# Editing a nanobody against a YraN family protein

The target is a YraN family protein from Chitinophagaceae, and the sequence used here may be just one domain of it.

Target sequence: MQQSPFTEEKVELCVLNWLANSGYHLIRRNWQHCQDNVDIIATRANRLHFIGITTKKYPDTGLSCQGMTRKKILSILQASQQYLKCNPQWKEAVVDVLTVTLIREEPADCVLTRNIQMTY

Starting nanobody: QVKLEESGGGLVQAGGSLRLSCAASGSTFRIGDAGWFRQAPGKEREFVADIYSSNGRTYYADSVKGRFTIYRDNYKNTVYLQMNSLKPEDTAVYYCNAQNSYNNIEYWGQGTQVTVSS

Predicted structure:
Amino acid sequence: MQQSPFTEEKVELCVLNWLANSGYHLIRRNWQHCQDNVDIIATRANRLHFIGITTKKYPDTGLSCQGMTRKKILSILQASQQYLKCNPQWKEAVVDVLTVTLIREEPADCVLTRNIQMTY
Amino acid sequence: QVKLEESGGGLVQAGGSLRLSCAASGSTFRIGDAGWFRQAPGKEREFVADIYSSNGRTYYADSVKGRFTIYRDNYKNTVYLQMNSLKPEDTAVYYCNAQNSYNNIEYWGQGTQVTVSS
């Protein structure tokens, strides 16, 4: 993310609040394996959610509003596979993208895109 | 503008039944994964039931297992929650939560009140 450390902290706090209000239970934050990471690992209704966080600025004139980069999505997929290998109790898992809209560097809106897939 | 609309709430005596409906309006919203949540006054919103579109599996909170049933009607683009053997502790605003399968975005309804009197 191309933003200040203070903005990154505000976004993370907003996301955690949004998850709680949406019925998600946090398992891990910023989980890493080798060079791969996933921003959020959470559960809801016996399903594991690997959530990548991305931001877009309002008004947005750039391509950042097309969501998460291909490289970041692949990193999340690889990290999630390793997590599932080490935690075989989980039977159902999905990768989601949570897009946070920023107005003057302040988090304003969260939109979850569930169950994203990348076809190679 | 598409949206999710809940209906079927109301006042019912303990031991009674209600069926909640959640319908998506508009040609650009086809309900995929869907579920029901509820929120009592002064409490956090809690999970009630989920149904997954890919395999049809359903999941329930322990407090409602055996009493509530979630199911879908794809022709009506609607998800239902059949609530039987209702208890006063089931009193809450019930919210539909559903993914639009055309864009994978998650949406919430505005809620419907369920009140169970003793």
């Amino acid at each position: 993310m191309q933003q200040s450390p203070f903005t990154e902290e505000k976004v993370e706090l907003c996301v955690l609040n949004w998850l709680a209000n949406s019925g998600y239970h946090l398992i891990r934050r910023n989980w890493q394996h080798c060079q791969d990471n996933v921003d959020i690992i959470a559960t809801r209704a016996n399903r594991l959610h690997f959530i990548g966080i991305t931001t877009k600025k309002y008004p947005d004139t750039g391509l950042s509003c097309q969501g998460m980069t291909r490289k970041k999505i692949l990193s999340i997929l690889q990290a999630s596979q390793q997590y599932l290998k080490c935690n075989p109790q989980w039977k159902e898992a999905v990768v989601d993208v949570l897009t946070v809209t920023l107005i003057r560097e302040e988090p304003a809106d969260c939109v979850l895109t569930r169950n994203i897939q990348m076809t190679y | 503008q598409v949206k999710l609309e809940e209906s079927g709430g109301g006042l019912v005596q303990a031991g009674g039944s209600l069926r909640l409906s959640c319908a998506a309006s508009g040609s650009t919203f086809r309900i995929g994964d869907a579920g029901w949540f509820r929120q009592a006054p002064g409490k956090e919103r809690e999970f009630v039931a989920d149904i997954y579109s890919s395999n049809g599996r359903t999941y329930y909170a322990d407090s409602v297992k055996g009493r509530f049933t979630i199911y879908r009607d794809n022709y009506k683009n609607t998800v239902y929650l059949q609530m039987n053997s209702l208890k006063p502790e089931d009193t809450a605003v019930y919210y539909c939560n559903a993914q639009n399968s055309y864009n994978n975005i998650e949406y919430w309804g505005q809620g419907t009140q369920v009140t169970v009197s003793s």

Numbering runs sequentially along each chain, without an antibody scheme. The site on the target includes the strand residues R44, R47, E92 and V111 to R114, the loop residue A45, and a helix carrying N21 and S22.

At the start, the binder's CDR3 loop makes backbone hydrogen bonds from N104 to target R114 and from E106 to target L112. Binder D33, R57 and E106 form salt bridges with target R47, E92 and R44, respectively.

All structures and outcomes here come from computational prediction rather than measurement, so real binding may differ. Each candidate is made from the current lead, the best design so far.

## Y to R at 52, Q to D at 99

Changing Y to R at position 52 and Q to D at position 99 scores far below the starting design. Binder Y52 rests against target R47 and E92, while Q99 hydrogen-bonds to the backbone of target R114. The candidate cannot be placed reliably, so its contacts offer no explanation, though uncompensated positive charge near target R47 is a possibility.

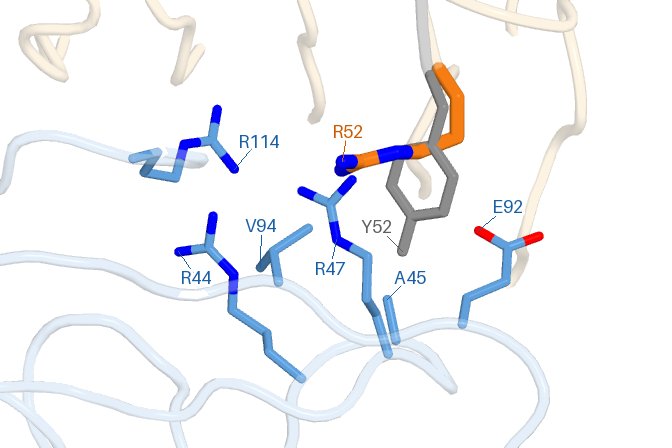
Y to R at position 52, overlaid on the earlier pose near target R47 and E92, with the old side chain gray, the new orange and target residues blue. Dashes in these pictures mark polar contacts in a single prediction; the text follows the consensus of the predictions, so the two can differ.

## N to H at 55, N to Y at 104

N to H at position 55 with N to Y at position 104 is predicted to be very harmful. Binder N55 only grazes target E92, and N104 bonds through its backbone, which tyrosine could also do. These contacts do not explain why the docking becomes uncertain.

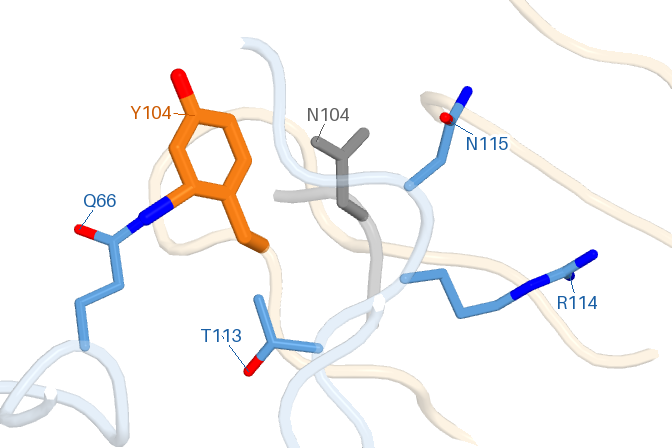
N to Y at position 104, beside target T113, R114 and N115.

## Q to D at 99, N to Y at 104

Combining Q to D at position 99 with N to Y at position 104 is predicted to be harmless, scoring about level with the current lead, which stays. Binder D99 trades a hydrogen bond for a salt bridge with target R114, and Y104 keeps the backbone bond. Their tolerance here points to positions 52 and 55 as the likelier causes of the earlier losses.

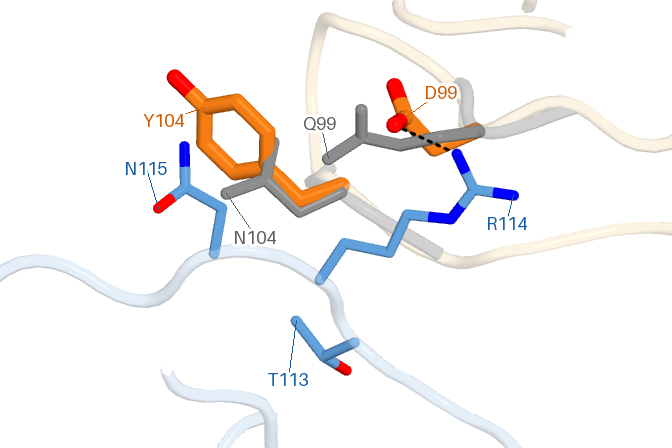
Q to D at position 99 and N to Y at position 104, near target R114.

## N to S at 55, N to L at 104

With N to S at position 55 and N to L at position 104, the candidate scores far below the current lead. No dependable arrangement emerges. Leucine could still offer its backbone to target R114, so suspicion again falls on binder position 55, although this pair cannot isolate it.

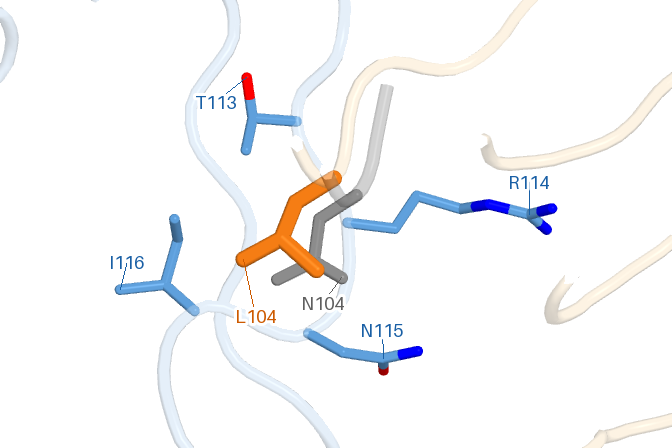
N to L at position 104, alongside target T113 to I116.

## R to M at 57, E to F at 106

R to M at position 57 and E to F at position 106 are together predicted to be severely harmful. Neither hydrophobic replacement can make the original salt bridges, to target E92 and R44 respectively. Losing both plausibly explains why the complex is no longer well defined.

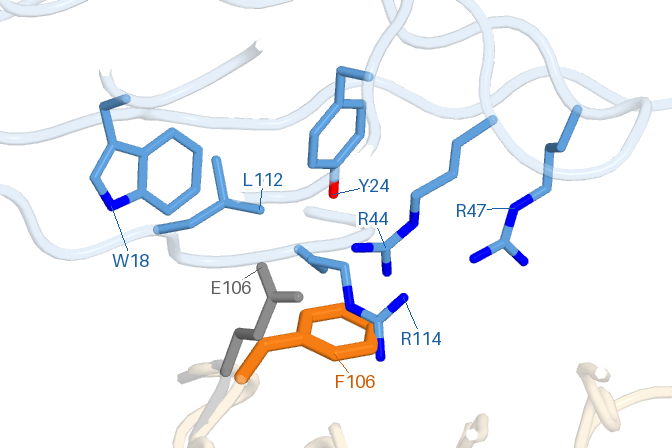
E to F at position 106, overlaid on the earlier pose near target R44, L112 and R114.

## N to V at 55, N to Y at 104

Pairing N to V at position 55 with N to Y at position 104 scores far below the current lead, and the binder's placement is unclear. Since Y104 is tolerated alongside D99, valine is the likelier cause. The faint contact between binder N55 and target E92 does not reveal why.

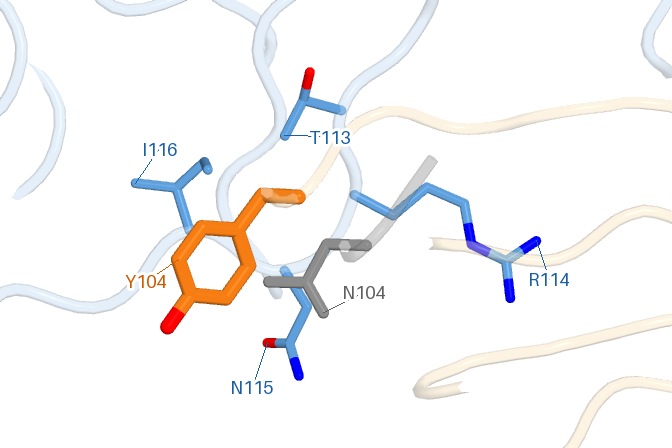
N to Y at position 104, with target T113 to I116.

## Y to I at 59, N to E at 104

The prediction for Y to I at position 59 plus N to E at position 104 is strongly harmful. Binder Y59 lies against target N46 and hydrogen-bonds to target E92. Isoleucine may be a poor substitute for that flat ring, but without a trustworthy pose neither edit can be singled out.

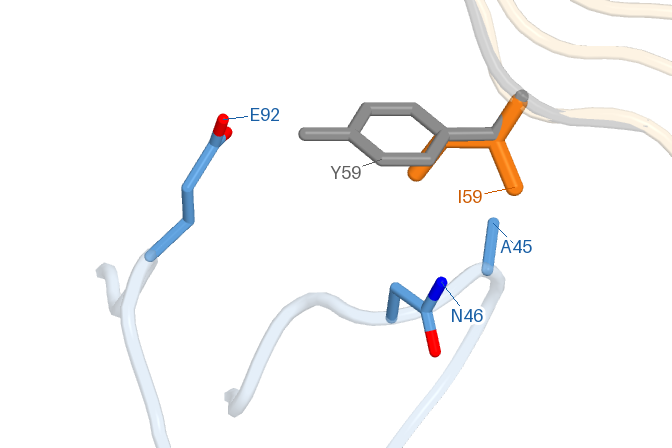
Y to I at position 59, superimposed on the earlier pose beside target A45, N46 and E92.

## D to L at 33, N to S at 104

A candidate carrying D to L at position 33 and N to S at position 104 scores far below the current lead. Its docking is unresolved. Leucine cannot reproduce the salt bridge from binder D33 to target R47, which may leave that arginine short of a negative partner.

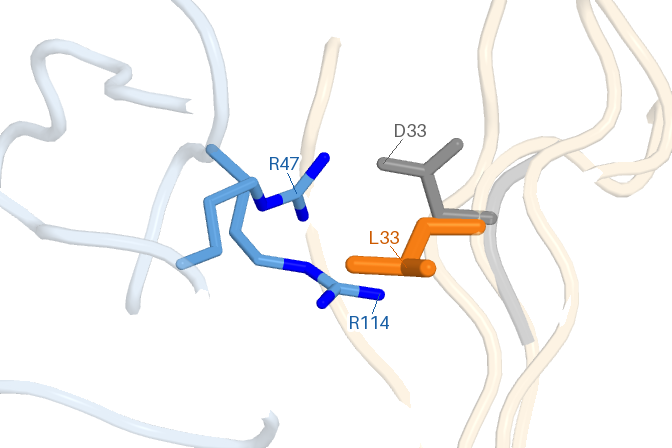
D to L at position 33, overlaid on the earlier pose near target R47 and R114.

## D to E at 50, Y to R at 52

D to E at position 50 with Y to R at position 52 scores above the starting design and becomes the current lead. Where binder D50 merely brushes target A45, the longer E50 packs against it and forms salt bridges with target R44 and R47. Binder R52 gains a salt bridge to target E92 and a hydrogen bond to the backbone of A45.

R52 also sits close to the like-charged target R47. E50 may offset that repulsion, which would explain why the same arginine fares so differently in the first candidate.

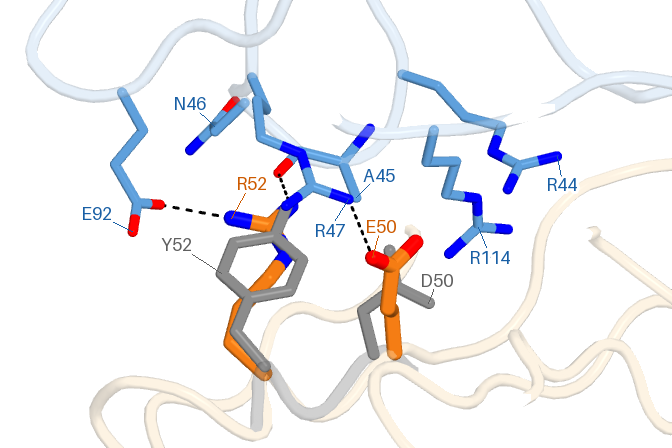
D to E at position 50 and Y to R at position 52, among target R44, R47 and E92.

## D to Q at 33, Q to W at 99

Editing D to Q at position 33 and Q to W at position 99 is predicted to be very harmful. Binder Q33 makes only a hydrogen bond to target R47 in place of a salt bridge, and W99 leans on target L112 instead of R114. Binder N97 and E106 also lose polar contacts with R114, suggesting that both target arginines are less well held.

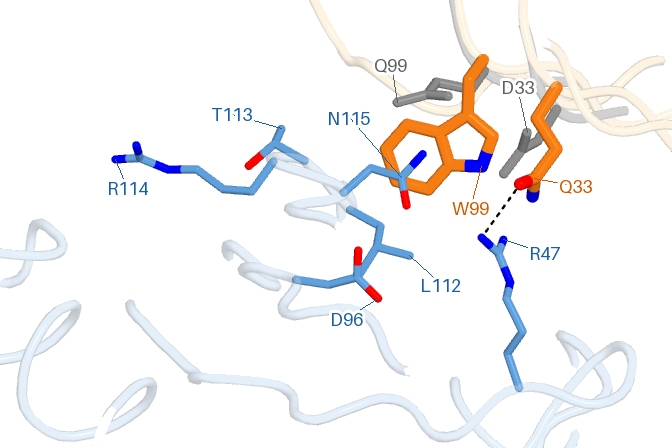
D to Q at position 33 and Q to W at position 99, near target R47, L112 and R114.

## N to D at 55 and 104

N to D at both positions 55 and 104 is predicted to be helpful, and both edits carry forward. Binder D104 keeps the backbone bond to target R114, while D55 gives up the hydrogen bond that N55 makes to target E92 in the preceding lead. The contacts do not explain the gain, though extra negative charge may suit this arginine-rich site.

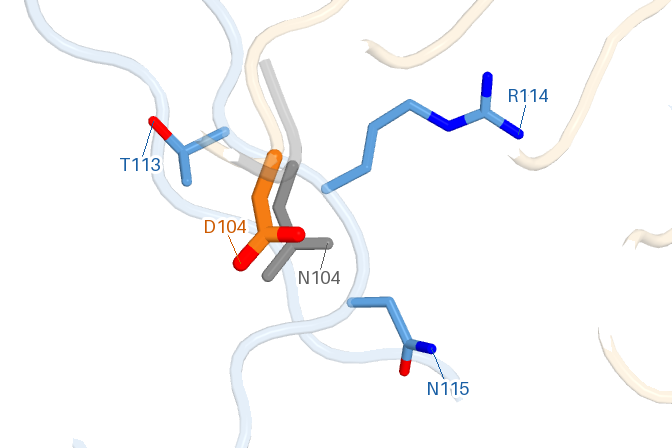
N to D at position 104, beside target T113, R114 and N115.

## E to M at 50, Y to L at 59

With E to M at position 50 and Y to L at position 59, the design scores far below the current lead and lacks a reliable pose. In the lead, binder E50 pairs with target R47 and R114, whereas Y59 has no lasting contact. Removing the charge is the more evident cost, but losing the ring may matter too.

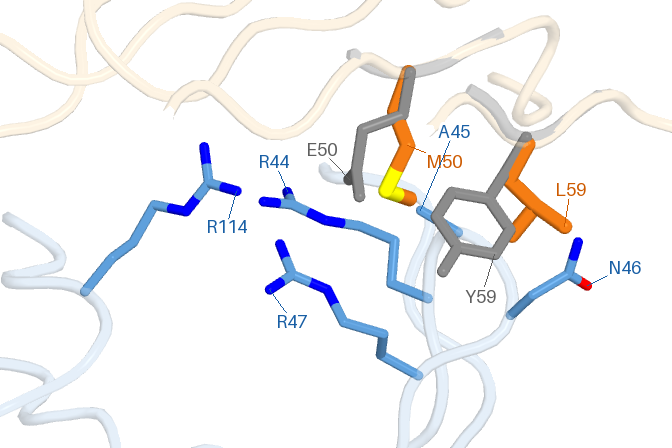
E to M at position 50 and Y to L at position 59, overlaid on the earlier pose near target R47 and R114.

## D to S at 104, E to S at 106

D to S at position 104 together with E to S at position 106 is predicted to be highly harmful. Binder E106 now forms salt bridges with both target R44 and R114, which short, neutral serine cannot do. Backbone bonds remain chemically possible at both positions, so the uncertain docking suggests that they are not enough.

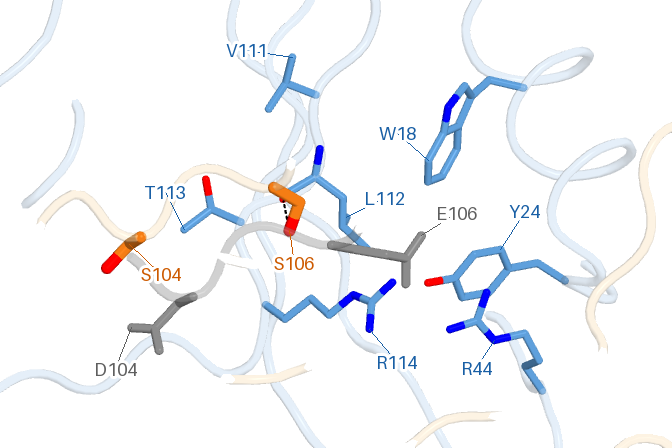
D to S at position 104 and E to S at position 106, near target R44, L112 and R114.

## Y to F at 59, Q to G at 99

Changing Y to F at position 59 and Q to G at position 99 scores above the current lead, so this candidate replaces it. Binder F59 keeps the ring and just skims target E92. G99 gives up glutamine's packing and hydrogen bond with target R114, while binder D33 regains a backbone hydrogen bond to that residue. Glycine may give R114 room to settle, though either edit could be responsible.

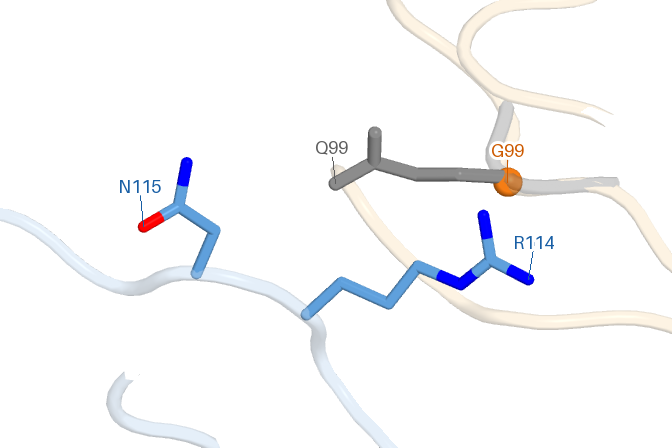
Q to G at position 99, beside target R114 and N115.

## I to V at 105, E to Q at 106

I to V at position 105 plus E to Q at position 106 scores far below the current lead, with no convincing placement. Valine shortens the side chain that meets target V111. Glutamine keeps glutamate's size but lacks its charge, suggesting that target R44 and R114 need an acidic partner.

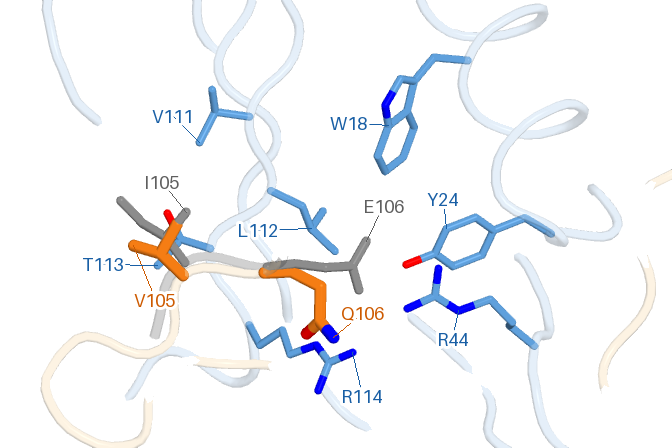
I to V at position 105 and E to Q at position 106, overlaid on the earlier pose near target R44, V111 and R114.

## E to Y at 50, F to V at 59

Together, E to Y at position 50 and F to V at position 59 are predicted to be very harmful. Tyrosine cannot replace the salt bridge from binder E50 to target R47, and valine removes the ring near target E92. Either loss could matter, and the new contacts are too uncertain to decide.

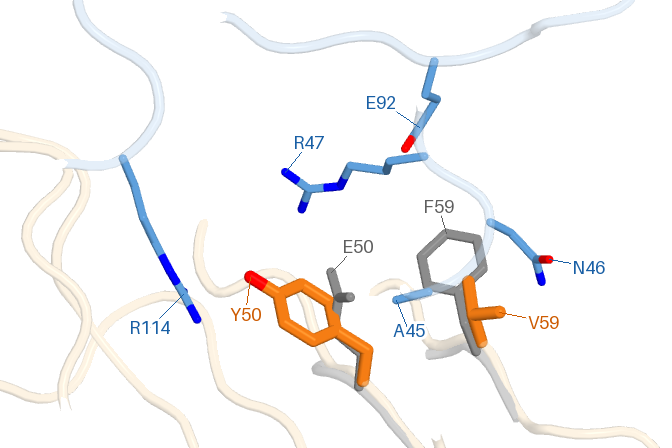
E to Y at position 50 and F to V at position 59, overlaid on the earlier pose near target R47 and E92.

## What this target wants from a binder

The best design carries E50, R52, D55, F59, G99 and D104. It scores far above the start, with a confidently predicted interface.

Final sequence: QVKLEESGGGLVQAGGSLRLSCAASGSTFRIGDAGWFRQAPGKEREFVAEIRSSDGRTFYADSVKGRFTIYRDNYKNTVYLQMNSLKPEDTAVYYCNAGNSYNDIEYWGQGTQVTVSS

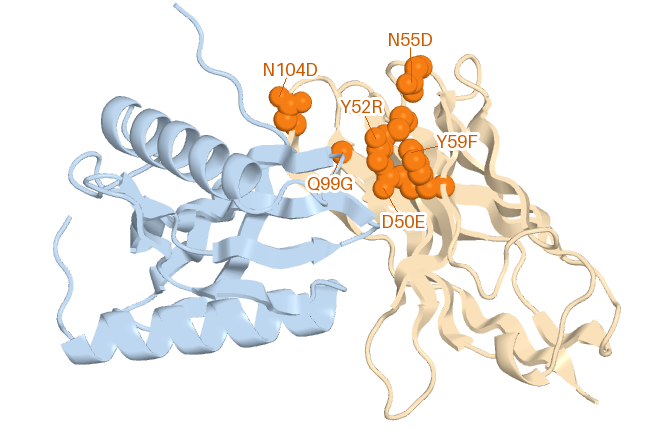
The final complex, with the target pale blue, the binder pale orange and side chains that differ from the start as orange spheres.

The predictions favor acidic side chains facing the target's arginines: binder E106 for R44 and R114, E50 for R47, and D33 nearby. Target E92 takes the opposite charge, from binder R52 and R57, with R52 favored only alongside E50. Backbone bonds from binder positions 104 and 106 hold the target strand, while binder F37, F47, I105 and W108 pack against target R44, A45, V111 and S22, respectively.

Elsewhere on the binder, the predictions favor aspartate at 55 and 104, an aromatic ring at 59, and glycine rather than bulky tryptophan at 99. They disfavor H, S or V at 55, aliphatic side chains at 59, and every tested removal of negative charge at 33, 50 or 106. Because all edits come in pairs, these preferences for single positions remain inferences.